A nanobody against a Branchiostoma fatty acid-binding protein

The target, an adipocyte-like fatty acid-binding protein from Branchiostoma, has the sequence MPFNIPEGKGTWKLTKHSDNYPEIMAKMGIPPQVQQVMKDAEVTMETTVSGKKLTNKRTILGRTTENTIILGEECEETDPNGTKRKVTCTLDGDTLVFVYPNHDGKGLEVRQTLRWEGDNTMRMEYKIGDLEGSAEMQKI

The starting binder, a 115-residue nanobody, has the sequence QVQLQESGGGLVQPGGSLRLSCAASGSISNYLILGWYRQPPGKQREWVATIILEIGTVYADSVKGRFAISRDNAKNTVYLQMNDLKPEDTAVYYCNAREPFLGSWGQGTQVTVSS

Structure prediction before any mutation:
């Protein structure tokens, strides 16, 4: 049911991390000096939705990747360094649910949800093993 | 996932030097974060040094002025030059590449500083 997923193109900027973002980075072994760079990092996304096809062009600190996902099908995402990862995206109500069953090649499951709230807000939630966090994106 | 393999560890006397290498199975030029960590005997793994792409290098206080992290993108290799080694530097050393938080770890190379 794609009524809550707007067809067409949108451009989004990260405006907020969940309050536990520093804790998440610390548990991933990121030293405080690097954490500050990541907190300040500019993140933008360009989303294109057409039927079951989702294209996401993400830019972090000037580095851009683009990936296309077909809802309900196992797809392959490629990161800026050419690493390929299996992912399945499904729609659960108004929420897109991304599952990476083996994100690190060693059995680490990563889950991400994405949903639009009204015309101008997109919310992302993520779970990396036992670590959970979220982010808010605003339309620009 | 890039695969990482460290080498260059060994036994060295205090005051000596070693250069660790971390060979990657593919390109490292676009990784946001390249780093070295170490695990001393009986202790938790601790951060040593990091290259942040387009920003520079940062070091743990305990190694500043003695260690230098570098990379050679043409060889897909990260280095840790360790000078003026002390017994406290004894540890298994691991390299790590992240994009941006998740990434690959090497299997480690043992450095032992002892007379």
């Amino acid at each position: 049911m794609p009524f809550n997923i707007p067809e067409g193109k949108g451009t989004w900027k990260l405006t907020k991390h969940s309050d536990n973002y520093p804790e998440i980075m610390a548990k991933m072994g990121i030293p405080p000096q690097v954490q500050q760079v990541m907190k300040d990092a500019e993140v933008t996304m360009e989303t294109t939705v057409s039927g079951k096809k989702l294209t996401n062009k993400r830019t972090i600190l000037g580095r851009t990747t683009e990936n296309t996902i077909i809802l309900g099908e196992e797809c392959e995402e490629t990161d800026p360094n050419g690493t390929k990862r299996k992912v399945t995206c499904t729609l659960d109500g108004d929420t897109l649910v991304f599952v990476y069953p083996n994100h690190d090649g060693k059995g680490l499951e990563v889950r991400q949800t994405l949903r639009w709230e009204g015309d101008n807000t997109m919310r992302m939630e993520y779970k990396i093993g036992d670590l959970e966090g979220s982010a808010e994106m605003q339309k620009i | 996932q890039v695969q990482l393999q460290e080498s260059g560890g060994g036994l060295v006397q205090p005051g000596g030097s070693l250069r660790l290498s971390c060979a990657a199975s593919g390109s490292i030029s676009n990784y946001l974060i390249l780093g070295w960590y170490r695990q001393p005997p009986g202790k938790q793994r601790e951060w040593v040094a990091t290259i942040i792409l387009e920003i520079g290098t940062v070091y743990a206080d305990s190694v500043k002025g003695r260690f230098a992290i570098s990379r050679d993108n043409a060889k897909n290799t990260v280095y840790l030059q360790m000078n003026d080694l002390k017994p406290e530097d004894t540890a298994v050393y691991y390299c790590n590449a992240r994009e941006p938080f998740l990434g690959s770890w090497g299997q480690g190379t043992q450095v032992t500083v002892s007379s």

The site combines a largely nonpolar patch of target helix and loop (M25, M28, I30, V34, V37, M38) with a more polar region around R63, P80 and N81. Binder I33, I52 and F101 rest on the nonpolar patch, while binder N30, Y31 and E99 meet the polar region. Numbering is sequential along each chain, not by an antibody scheme, and all mutations are in the binder. Every structure and binding outcome here comes from computation, and none has been measured.

Under R98K/F101L, predicted affinity for the target falls steeply. In the parent sequence, CDR3 residue R98 hydrogen-bonds to the backbone of target M28 and lies against I30, while F101 nestles among target Y21, M25, M28, I30 and M38. The variant has no reliable pose, and the two mutations cannot be judged separately.

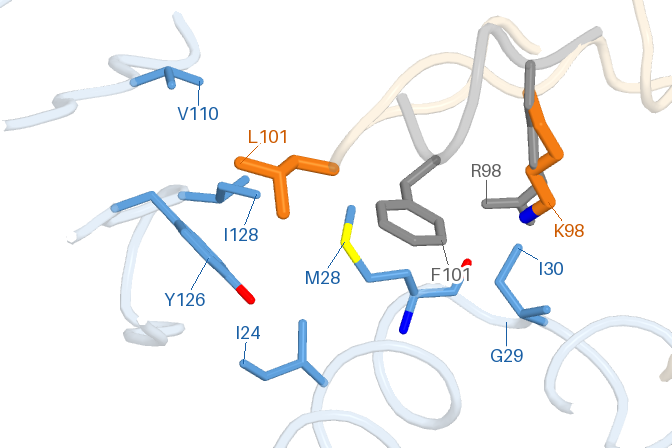
R98K/F101L laid onto the parent pose near target M28, G29 and I30, with old side chains gray, new ones orange and target residues blue. Throughout, dashed lines are the polar contacts of just the one model drawn; some don't hold up in repeat predictions, and the text doesn't count them.

In the presence of I52P/F101S, modelled binding appears greatly diminished. Binder I52, in CDR2, normally covers target V34 and V37. Proline constrains the backbone and serine puts a small polar group in nonpolar surroundings, so either could explain why no dependable pose emerges.

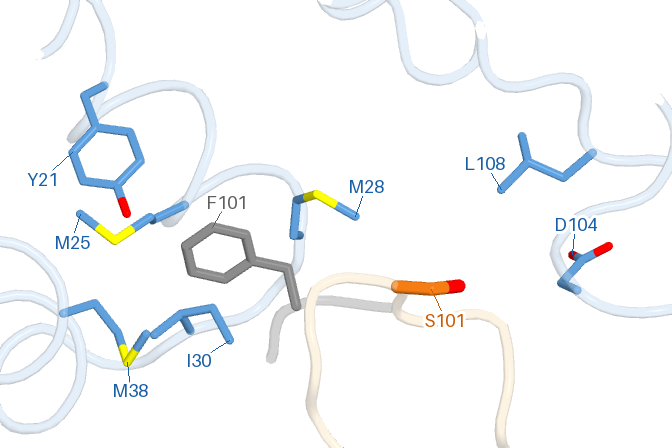
F101S laid onto the parent pose, among target Y21, M25, M28, I30 and M38.

The predicted outcome of I33L is an improvement. This CDR1 side chain keeps its contact with target V34 but leaves M38. Binder L53 and V58 gain contacts with target L61 and Q33, while a few others lapse. Moving the side-chain branch outward may let the neighbouring loops settle better, though the contacts give no clear cause. I33L enters the parent sequence.

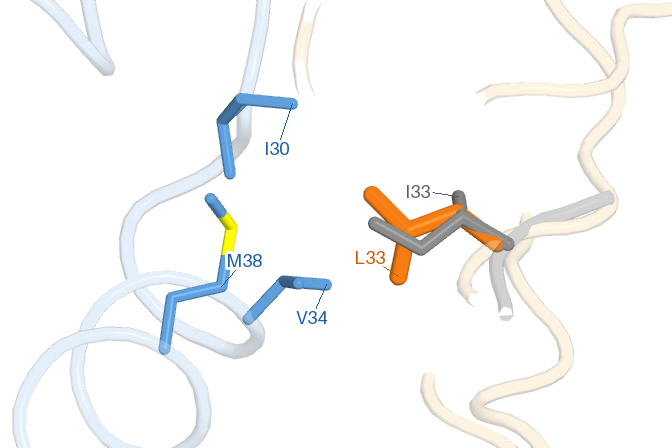
I33L beside target I30, V34 and M38.

The computed ranking places Y31L/F101M below the parent sequence. Binder L31, in CDR1, still touches target N81 but lacks the backbone hydrogen bond that Y31 makes to it. Binder M101 reaches target I128 while releasing Y21, I24 and M38. Both changes preserve nonpolar character, and either the lost bond or the altered fit could be responsible.

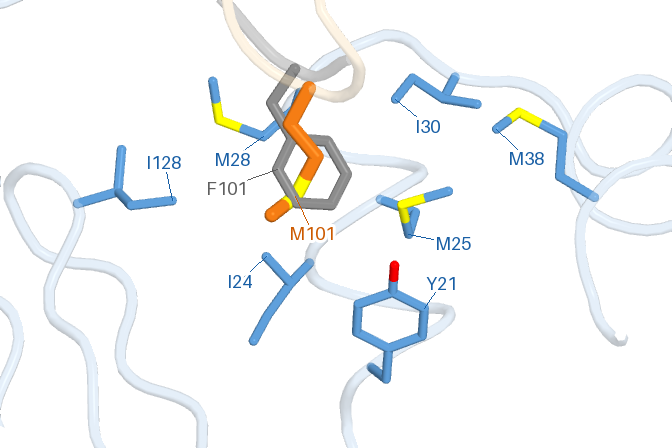
F101M among target Y21, I24, M25, M28, I30, M38 and I128.

Under N30H, predicted binding is essentially unaffected. In CDR1, histidine keeps the backbone hydrogen bond to target R63 and trades a bond to the backbone of P80 for one from its own backbone to N81. These exchanges seem to balance, and the parent sequence keeps N30.

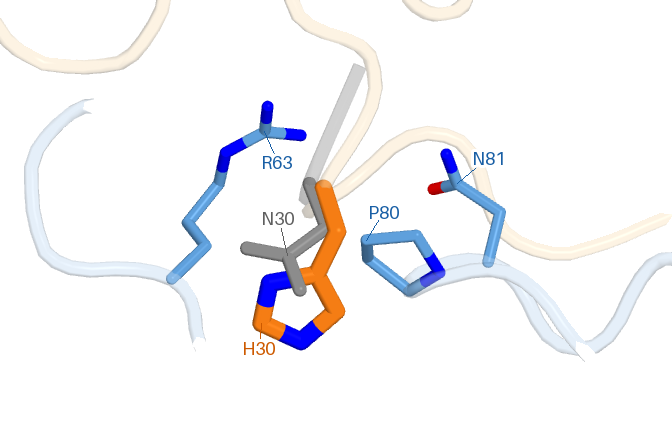
N30H beside target R63, P80 and N81.

When Y31H/R98F is applied, the interaction is expected to weaken sharply. Binder H31 still hydrogen-bonds to target N81. Binder F98 lies against target M28 and I30, but its ring cannot supply arginine's hydrogen bond. The pose shifts and binder E99 loses its salt bridge to target R63, suggesting that the disturbance spreads beyond the mutated residues.

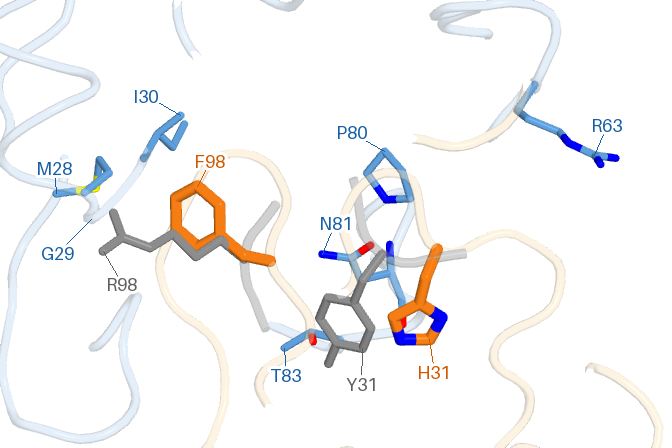
Y31H/R98F with target M28, G29, I30, R63, P80 and N81.

Under S29A, computed affinity holds about steady. Neither serine nor alanine at this CDR1 position makes lasting contact with the target, which probably explains the tolerance. Nearby, binder N30 gains contact with target N81 as Y31 loses its backbone bond there. The mutation is not retained.

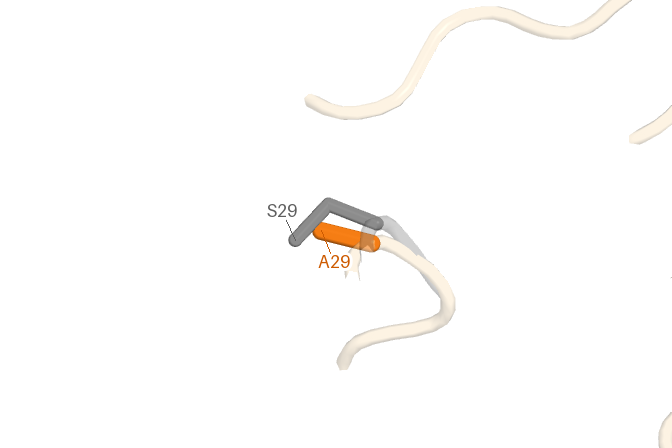
S29A, with no target residue close enough to be drawn.

In the presence of L33K, predicted binding appears severely reduced. Leucine rests on target V34, whereas the lysine variant finds no convincing pose. The likely cost is burying a charge against a nonpolar surface that offers it no partner.

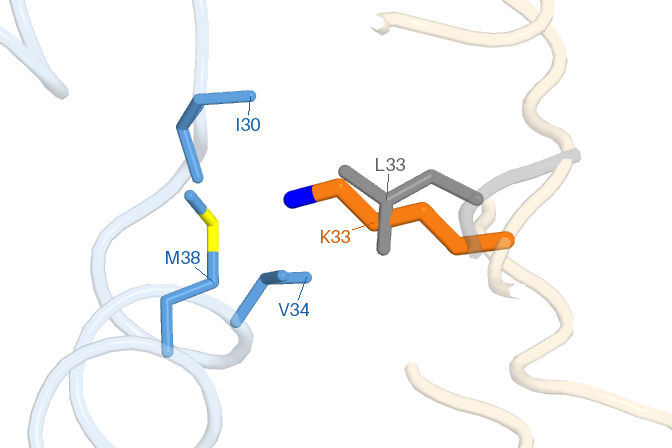
L33K laid onto the parent pose near target I30, V34 and M38.

For L32F/L102I, the modelled result is a gain in binding. In CDR1, binder residue 32 moves from target R63 to M38 and L61, nonpolar partners well suited to a phenyl ring. In CDR3, residue 102 keeps target H103 and L108 and exchanges M28 for I128. Binder N30 also recovers a backbone bond to target N81. Better nonpolar fit is a plausible cause, though neither mutation can be credited alone. Both join the parent sequence.

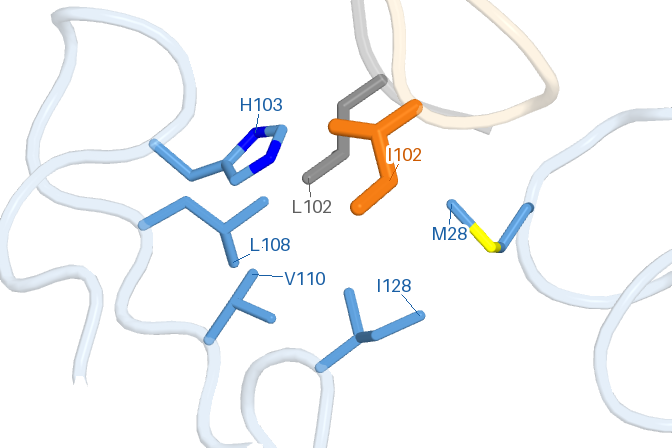
L102I among target M28, H103, L108, V110 and I128.

The prediction puts L33R far below the parent sequence. Leucine's contact with target V34 gives way to a complex with no reliable pose. Arginine thus echoes lysine, reinforcing the inference that a long, positively charged side chain does not suit this spot.

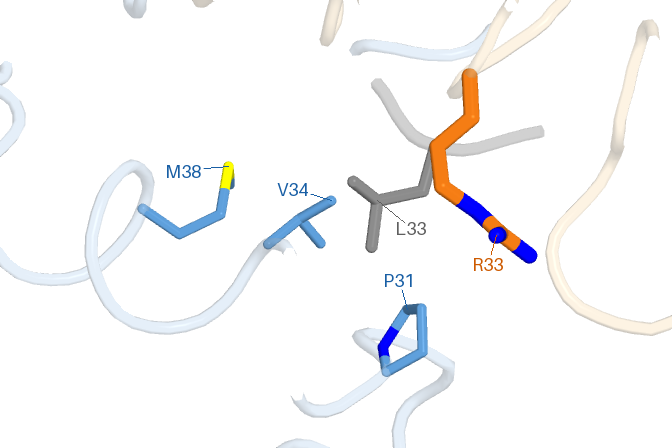
L33R near target P31, V34 and M38.

Under R98I/G103A, modelled binding is worse. Binder I98 touches target M28 and I30 and bonds through its backbone to N81, but arginine's bond to M28 is gone. CDR3 residue 103, which only grazes target D104 as glycine, meets M28 as alanine. The pose shifts, and binder N30 loses its backbone bonds to target R63 and N81. The new contacts apparently fail to compensate.

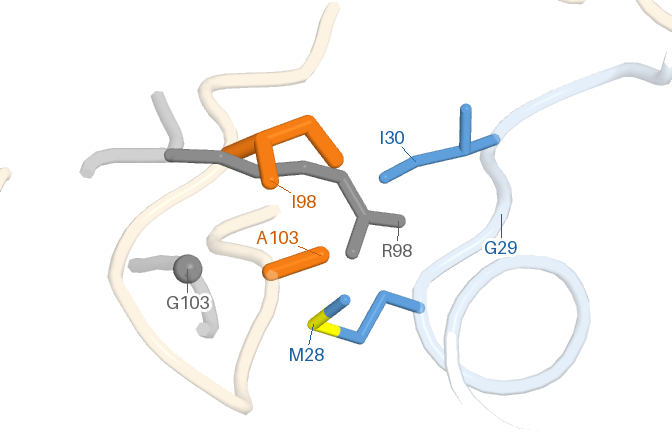
R98I/G103A beside target M28, G29 and I30.

When V58L/R98I is applied, predicted binding weakens greatly. In CDR2, the longer L58 settles against target V34, which valine scarcely reaches. Binder I98 again lacks the bond to target M28, the pose again shifts, and binder N30 loses the same backbone bonds. The recurrence points toward R98I, although it is not tested alone.

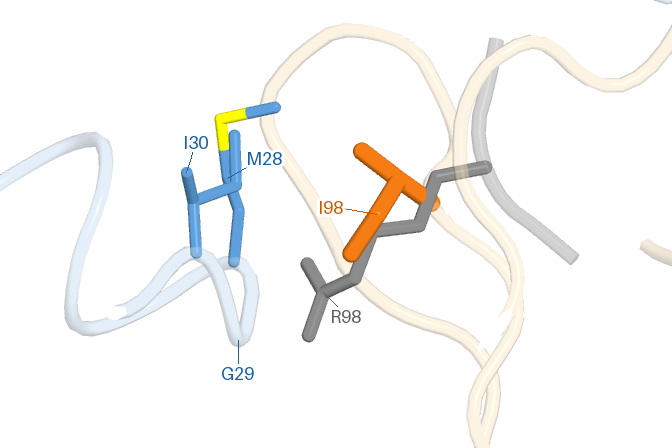
R98I beside target M28, G29 and I30.

Under I102T/G103R, computed affinity drops a long way. Binder I102 ordinarily fits against target H103, L108 and I128, and G103 hardly touches the target. No trustworthy pose is found. Threonine reduces the nonpolar surface and arginine adds bulk and charge where glycine allows flexibility, so either may unsettle CDR3.

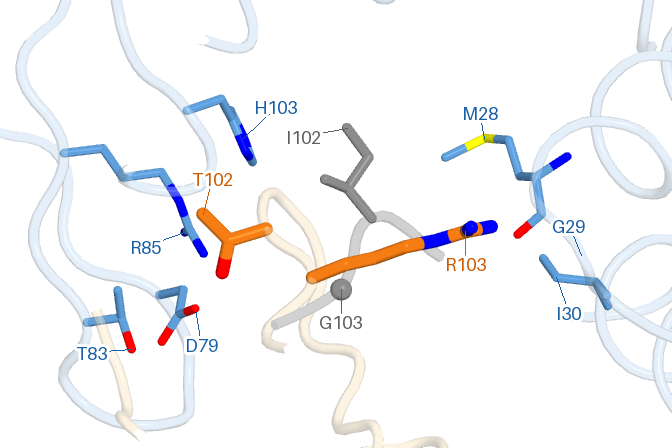
I102T/G103R laid onto the parent pose, with target M28, G29, I30, D79, T83, R85 and H103.

In the presence of I52V/F101L, predicted binding appears enhanced. Binder V52 keeps target V37 and releases V34, while residue 101 moves from target M28 and M38 to M25 and I30. Binder F32 gains target A41, although E99 loses its salt bridge to target R63. Two smaller nonpolar side chains may let the surfaces seat better. Since F101L also appears in the poorly ranked R98K/F101L, that loss may stem from R98K or from the different background. I52V and F101L both pass into the parent sequence.

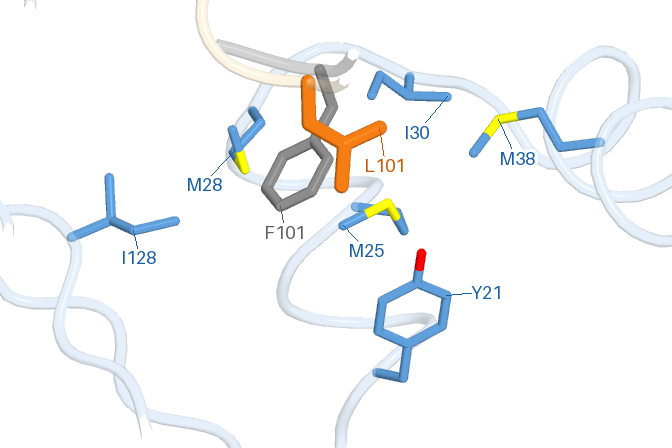
F101L among target Y21, M25, M28, I30, M38 and I128.

The computed outcome of I28R/E54D is a large loss. Binder residue 28, in CDR1, only brushes the target near N81 before and after. In CDR2, the shorter D54 keeps the salt bridge to target R63 but no longer lies against that side chain. Binder N30 also loses its bond to the backbone of target P80. These modest changes do not readily explain so large a drop.

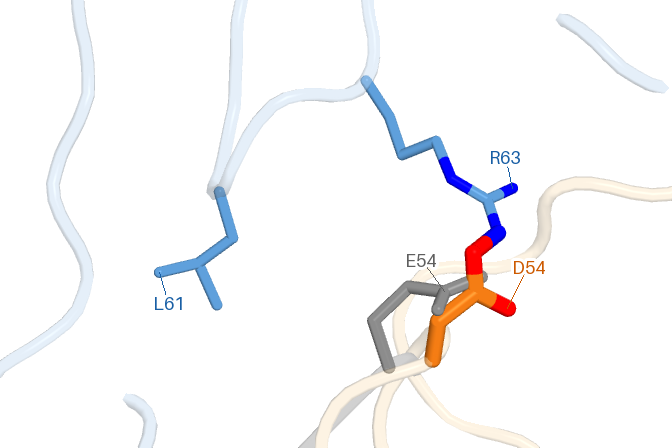
E54D near target L61 and R63.

The model ranks L33V/R98I well below the parent sequence, by a wide margin. Binder L33 here spans target I30, V34 and M38, whereas the shorter valine reaches only V34. Binder I98 makes no lasting contact, and the nanobody adopts a different pose. Reduced nonpolar coverage and the missing bond to target M28 may both contribute.

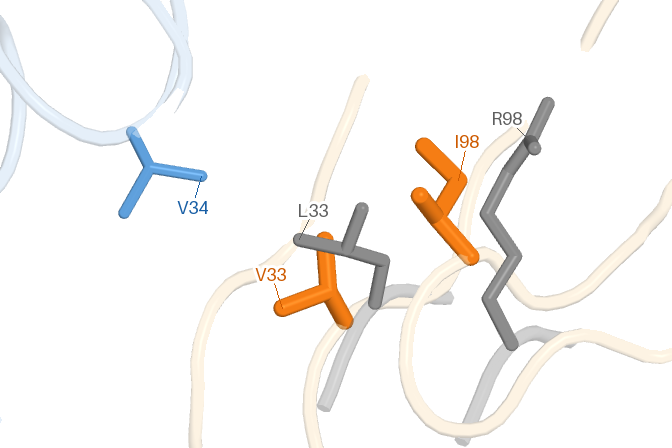
L33V/R98I near target V34, with the parent binder laid onto the new pose.

The best design overall carries L32F/I33L/I52V/F101L/L102I. It is predicted to bind far better than the starting nanobody, with a confidently modelled interface, and its sequence is QVQLQESGGGLVQPGGSLRLSCAASGSISNYFLLGWYRQPPGKQREWVATIVLEIGTVYADSVKGRFAISRDNAKNTVYLQMNDLKPEDTAVYYCNAREPLIGSWGQGTQVTVSS

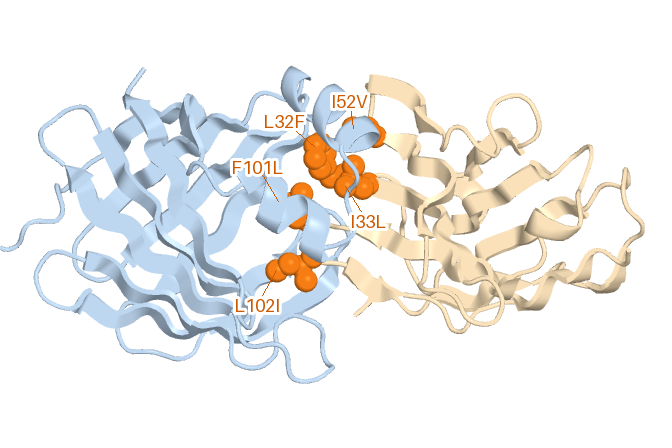
The whole final complex, with the target pale blue, the binder pale orange and side chains that differ from the start shown as orange spheres.

The predictions favor a binder that covers this target's nonpolar patch with well-fitted hydrophobic side chains. Binder L33, the only gain isolated by a single mutation, lies on target I30, V34 and M38. Binder F32 covers target M38, A41, I60 and L61, V52 meets V37, L101 meets M25 and I30, and I102 rests on H103, L108 and I128. Shape appears to matter more than sheer size. Framework residues also take part, with binder W47 on target P31, Q33 and V34, and Y37 bonded to the backbone of target G29.

Around that core, the predictions favor specific polar partners. Arginine at binder position 98 bonds to the backbone of target M28, and every variant replacing it fares worse, though always alongside another mutation. Binder N30 hydrogen-bonds to target R63, P80 and N81, while binder E54 and E99 form salt bridges with target R63 and R58, respectively. Alanine at position 29 and histidine at 30 appear tolerated. The clearest thing to avoid is a positive charge at binder position 33. On the weaker evidence of paired mutations, the predictions also argue against replacing R98, placing small polar residues at 101 or 102, introducing proline at 52, shortening L33 or E54, and enlarging G103.